# Recognition of a DUF6461 protein by a minibinder

The target is a DUF6461 domain-containing protein from Yinghuangia. Its binding site consists largely of loops, which mix hydrophobic side chains with acidic stretches, and includes the C-terminal tail. The binder has 84 residues arranged in helices and strands.

Target sequence: MPDIHEPPDHEMYSWLDRPASPIGDGSLIFVKSLPADEVLRRLGADPAAAQLLSGEERANRGDAPELTSVHSLGGTWTLAFEPGGFDAFTEKPVRRLSVGTEVVMFNRDILAHCRFRHIVDGEPWTYFDAVAPDDRYGRHPDRLAEAMRRIGLDPDYDFNDYDDEDDNLITGEEPPHDGYWSSMTMALVETVTGLRLDPHALAPPAPTVNLPLTKAHRLSV

Starting binder sequence: SRKFRRIERRIQKYAPDAILVLVDDENYEEVIKKYGEKPKYVRLIEEDGVYYVVFKSEKGEDVILHIEDEELAEYVFEILEALQ

All structures and binding effects here are computed, not measured. Each step makes one or two swaps in the parent, the best binder so far.

## 1. Tyr41His + Glu70Lys

Versus the parent, Tyr41His + Glu70Lys is predicted to bind about equally well. The binder's loop tyrosine hydrogen-bonds to the backbone of target Gly62 and rests against Pro65, Glu66 and Leu213; histidine keeps only Pro65. In helix 3, position 70 loses a glancing contact with target Arg218. Neither swap is kept.

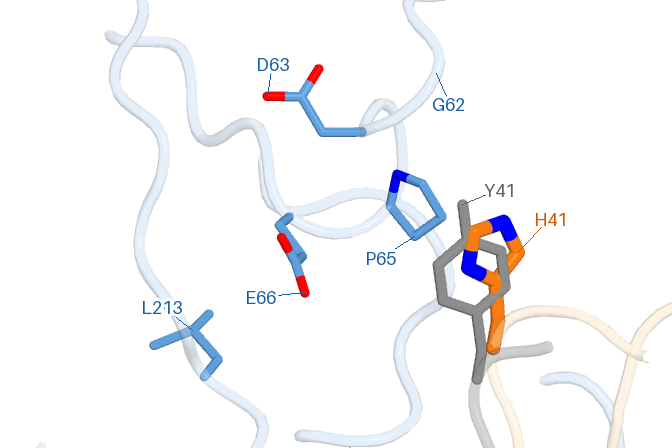
Tyr41His, with the old side chain gray, the new one orange, and target residues including Gly62, Pro65, Glu66 and Leu213 blue. Throughout, dashed lines are the polar contacts of just the one model drawn; some don't hold up in repeat predictions, and the text doesn't count them.

## 2. Glu47Gln + Ile64Val

Per the model, Glu47Gln + Ile64Val probably leaves recognition intact. In strand 2, glutamine trades a hydrogen bond with target His113 for one with Arg115. In strand 4, the smaller valine still reaches target Ile110 and Leu111. The parent stays.

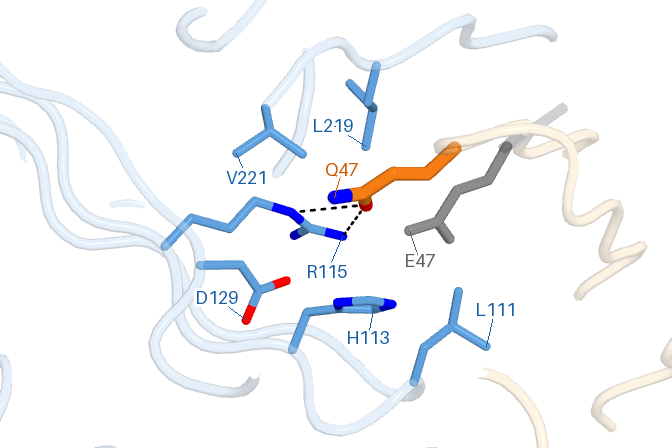
Glu47Gln near target His113, Arg115, Leu219 and Val221.

## 3. Ile64Phe

In the Ile64Phe variant, the binder's predicted hold is weaker. Phenylalanine meets the same target residues, Ile110 and Leu111, so the contacts alone do not explain the loss. Its ring may be too bulky here. Isoleucine stays.

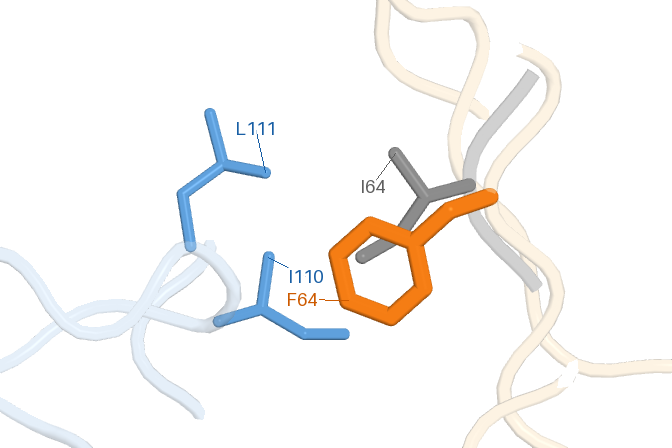
Ile64Phe beside target Ile110 and Leu111.

## 4. Arg2Glu

Arg2Glu yields a binder computed to be equivalent to the parent. At the start of helix 1, arginine hydrogen-bonds to the backbone of target Asp164 and Glu165, whereas glutamate finds no lasting partner. Those bonds appear dispensable, but the swap is not kept.

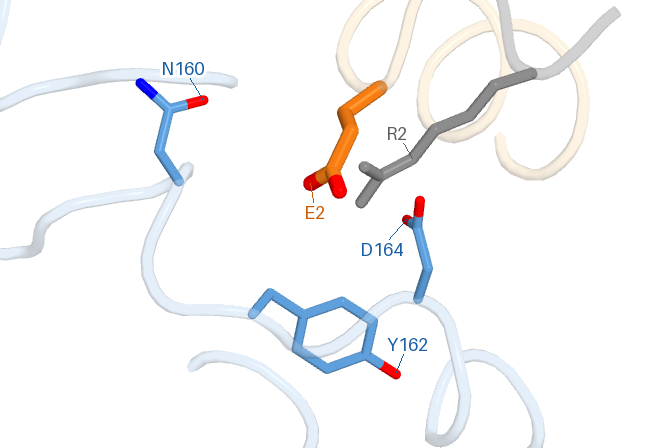
Arg2Glu near target Asn160, Tyr162 and Asp164, with the old binder laid onto the new pose.

## 5. Arg9Lys

Compared with the parent, Arg9Lys is expected to bind about as well. This helix 1 position loses a salt bridge to target Asp163 and a hydrogen bond to the Asp167 backbone, apparently at little cost. The parent stands.

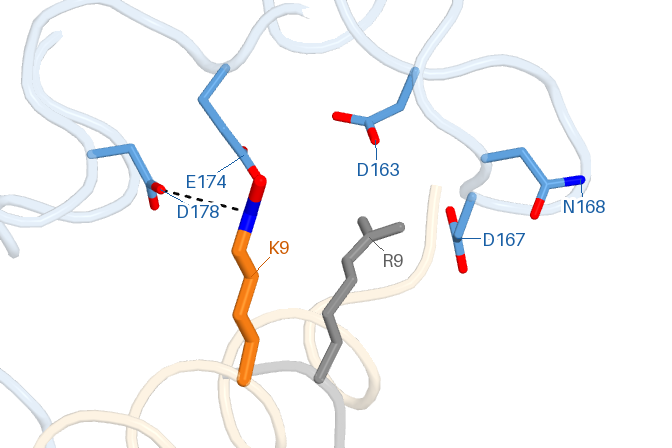
Arg9Lys near target Asp163, Asp167 and Asn168.

## 6. Ile64Leu

Modelling suggests that Ile64Leu preserves recognition. Leucine lies against target Ile110 and Leu111, as isoleucine does. Together with valine and phenylalanine, it points to a preference for modest aliphatic side chains. Isoleucine is retained.

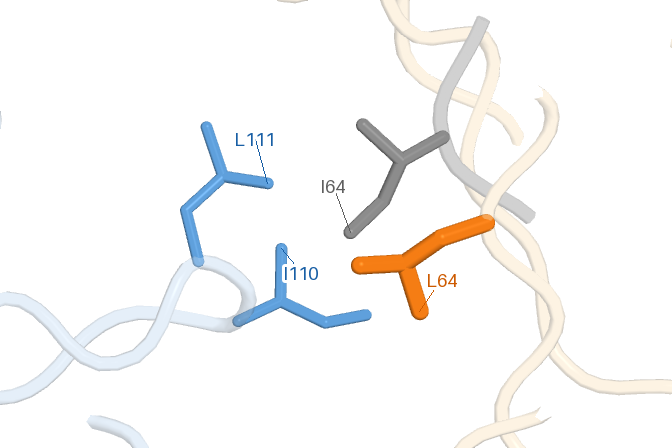
Ile64Leu beside target Ile110 and Leu111.

## 7. Arg2Lys

With Arg2Lys, the modelled hold on the target is essentially unchanged. Lysine gives up arginine's hydrogen bonds and only grazes target Glu165. Position 2 thus seems to accept either charge, and the parent stays.

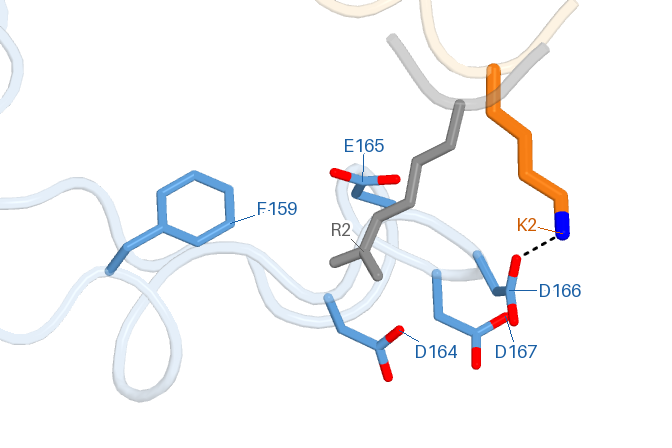
Arg2Lys near target Asp164, Glu165 and Asp167.

## 8. Tyr14Met

Tyr14Met is predicted to yield a far tighter binder. In helix 1, tyrosine hydrogen-bonds to target Asp178 and the Gly179 backbone. Methionine drops these bonds, keeps the main-chain bond to target Arg108, and nestles against Arg108, Ala112 and Trp181.

A flexible nonpolar chain may seat the helix better than a rigid ring: binder Ile7 and Ile11 now touch target Leu111, and binder Arg5 bonds to the backbone of target Asp166. The Ile11 contact also arises in steps without a gain, so it is unlikely to suffice. This variant becomes the parent.

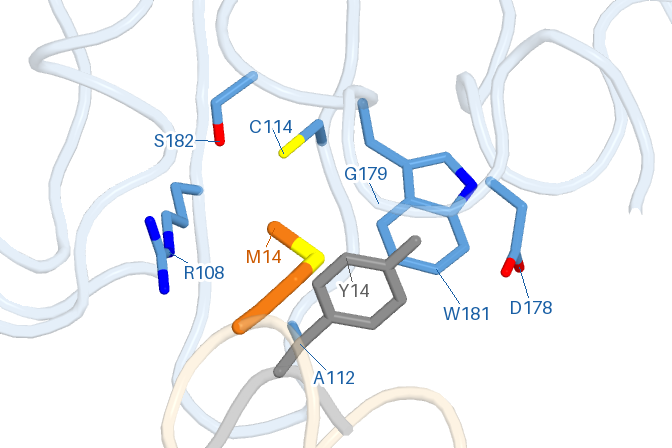
Tyr14Met among target Arg108, Ala112, Asp178 and Trp181.

## 9. Lys3Arg

Against the new parent, Lys3Arg is predicted to bind about equally well. Neither side chain at this helix 1 position engages the target consistently, and lysine stays.

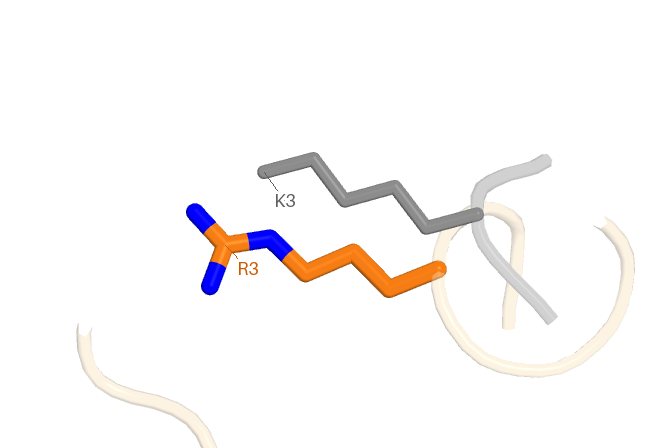
Lys3Arg, with no target residue close enough to be drawn.

## 10. Arg6His

According to the model, Arg6His probably impairs recognition. From helix 1, arginine forms salt bridges with target Asp163 and Asp167 and leans on Phe159. Histidine keeps only the Phe159 contact, presumably because it is shorter and mostly uncharged. Arginine stays.

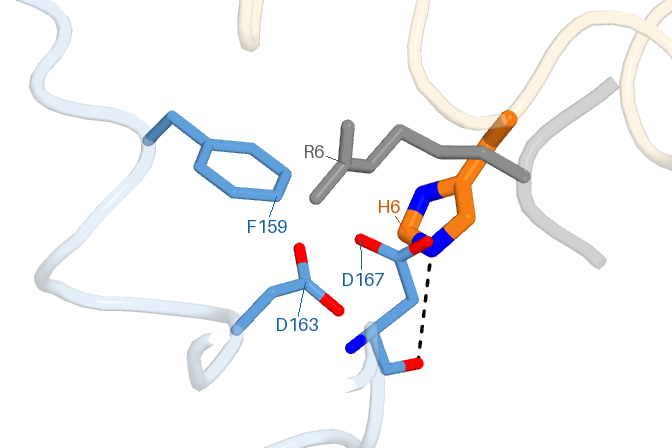
Arg6His beside target Phe159, Asp163 and Asp167.

## 11. Ala18Arg

In the Ala18Arg variant, the computed hold is stronger. The loop alanine has no regular partner, but arginine reaches target Asp25 to form a salt bridge, hydrogen-bonds to the Asp109 and Ile110 backbones, and lies along Ile110. These gains seem to outweigh losses elsewhere, including binder Met14's contacts with target Arg108. The swap is carried forward.

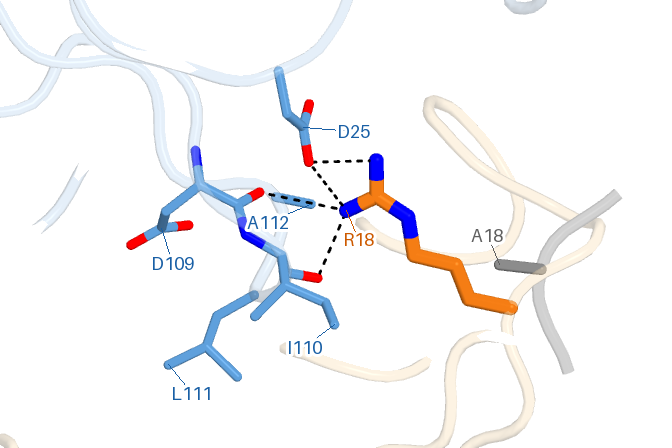
Ala18Arg near target Asp25, Asp109 and Ile110.

## 12. Lys13Glu

Applied to this parent, Lys13Glu is expected to yield a looser binder. The helix 1 lysine pairs with target Glu174 and Asp178. Glutamate removes these salt bridges and brings negative charge close to Asp178, where repulsion is a likely penalty. The swap is dropped.

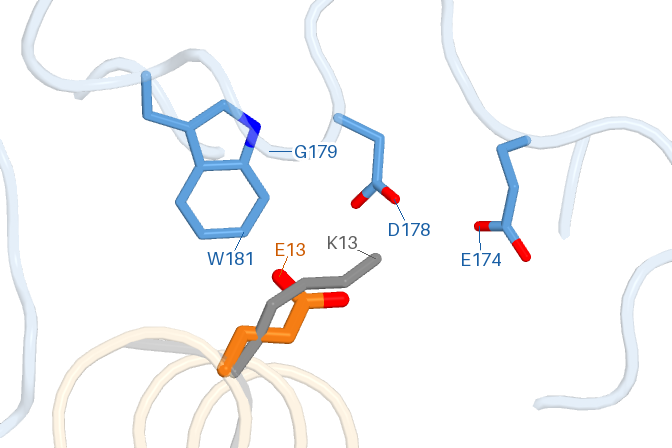
Lys13Glu near target Glu174, Asp178 and Trp181.

## 13. Lys59Asp

Lys59Asp is modelled to bind about as well as the parent. This loop position makes no sustained target contact with either charge, and lysine is retained.

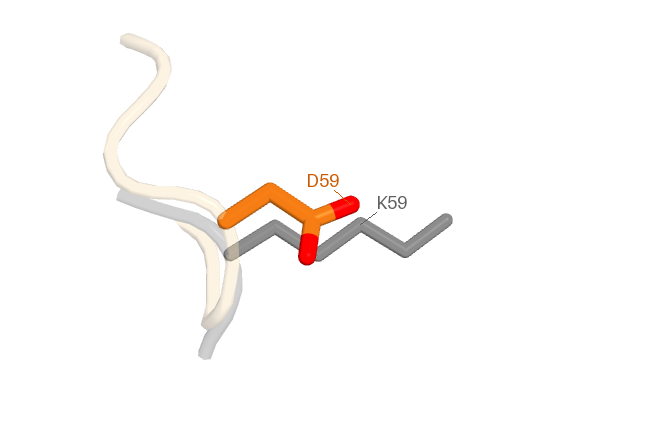
Lys59Asp, with no target residue near enough to be drawn.

## 14. Lys13Pro + Met14Leu

Per the model, Lys13Pro + Met14Leu probably enhances recognition. Proline gives up lysine's salt bridges and merely brushes target Asp17 and Pro19. Position 14 moves from target Ala112 and Trp181 to Asp17 and Arg108. Proline may reshape the end of helix 1 to suit leucine, but the contacts offer no clear explanation, and neither swap can be credited alone. Both join the parent.

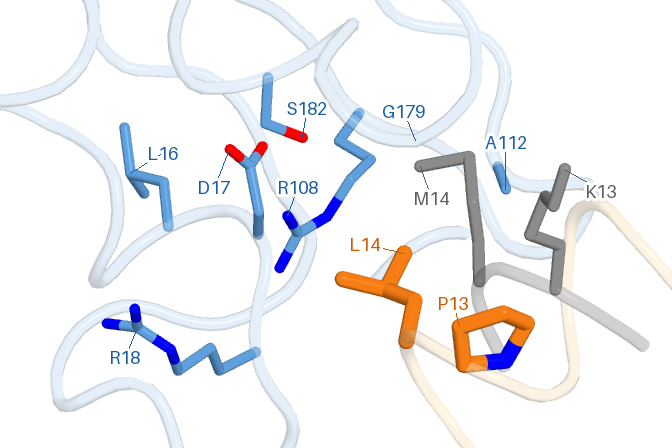
Lys13Pro + Met14Leu near target Asp17, Arg108 and Ala112.

## 15. Tyr41Trp

With Tyr41Trp, the predicted hold weakens. Tyrosine sits among target Pro65, Glu66, Phe86 and Leu213, whereas tryptophan touches only Leu213 and Lys215. Histidine also shed contacts in step 1, within a tolerated pair of swaps, so bulk may be the difficulty. Tyrosine stays.

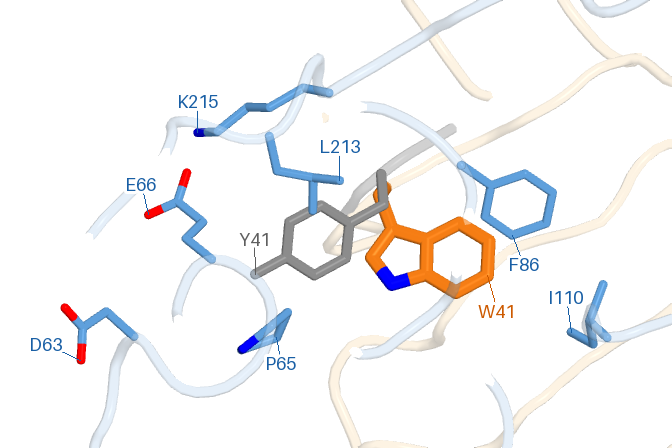
Tyr41Trp among target Pro65, Glu66, Phe86, Leu213 and Lys215.

## 16. Pro13Glu

Pro13Glu is computed to yield a far looser binder. Glutamate again approaches target Asp178. Binder Arg6 trades its salt bridge with target Asp167 for one with Glu174, and binder Arg10 loses its bond to the backbone of target Leu111. Repulsion and the loss of proline's backbone constraint may both contribute. Proline stays.

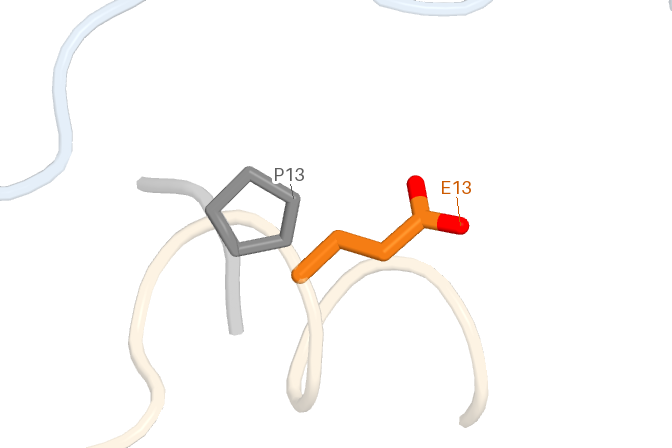
Pro13Glu, with no target residue drawn.

## 17. Arg10Val + Arg18His

Versus the parent, Arg10Val + Arg18His is predicted to bind far worse. In helix 1, binder Arg10 hydrogen-bonds to target His113 and the Leu111 backbone while lying against Ala112, Val131 and Trp181; valine keeps only Trp181. Binder His18 still touches target Ile110 but loses the bond to its backbone and the salt bridge to Asp25. The binder shifts, and its Arg6 loses its salt bridges. The damage cannot be assigned to either swap alone, and both are dropped.

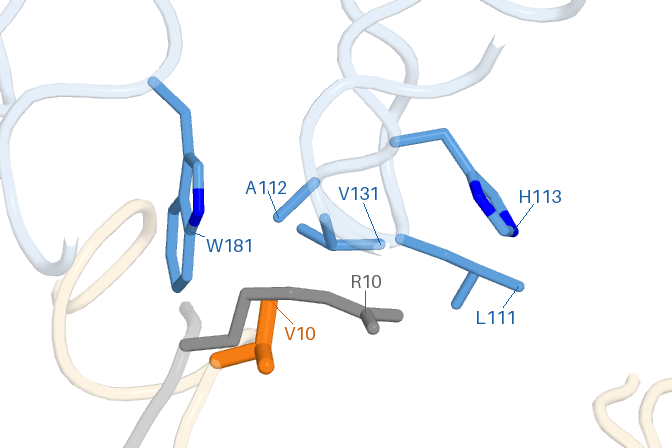
Arg10Val near target Leu111, Ala112, His113, Val131 and Trp181.

## The resulting binder

The best design is that of step 14, carrying Lys13Pro + Tyr14Leu + Ala18Arg relative to the start. It is predicted to bind far better than the starting binder, with a confidently modelled interface.

Final binder sequence: SRKFRRIERRIQPLAPDRILVLVDDENYEEVIKKYGEKPKYVRLIEEDGVYYVVFKSEKGEDVILHIEDEELAEYVFEILEALQ

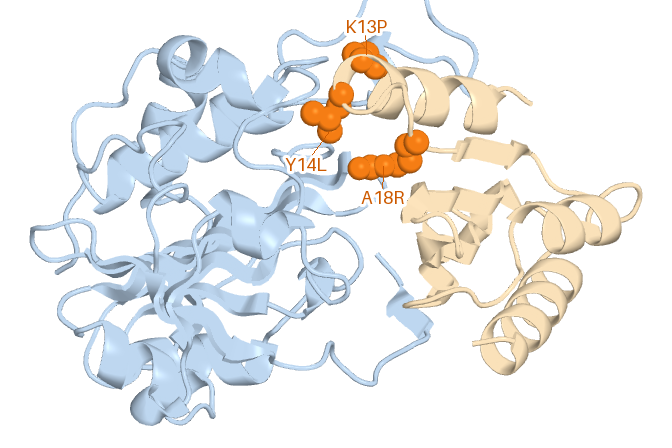
The final complex, with the target pale blue, the binder pale orange, and side chains that differ from the start as orange spheres.

## What the target wants

The predictions favor arginine at binder position 6, facing target Asp163 and Asp167, and at 18, facing target Asp25 and Ile110. Binder Arg10 also looks central, although it is never changed alone. At position 14, methionine is strongly favored over tyrosine, and leucine paired with proline at 13 does better still.

In the model, binder Ile11, Ile45, Tyr52, Val54 and Ile64 cover the hydrophobic patch at target Ile110 and Leu111, while binder Leu44 and Glu46 pair backbone to backbone with the target's tail. Of these, only position 64 is tested, and aliphatic side chains suit it.

The predictions disfavor glutamate at binder position 13, histidine at 6, phenylalanine at 64 and tryptophan at 41. The swaps tried at 2, 3, 9 and 59 matter little, suggesting that the placement of positive charge counts for more than its total.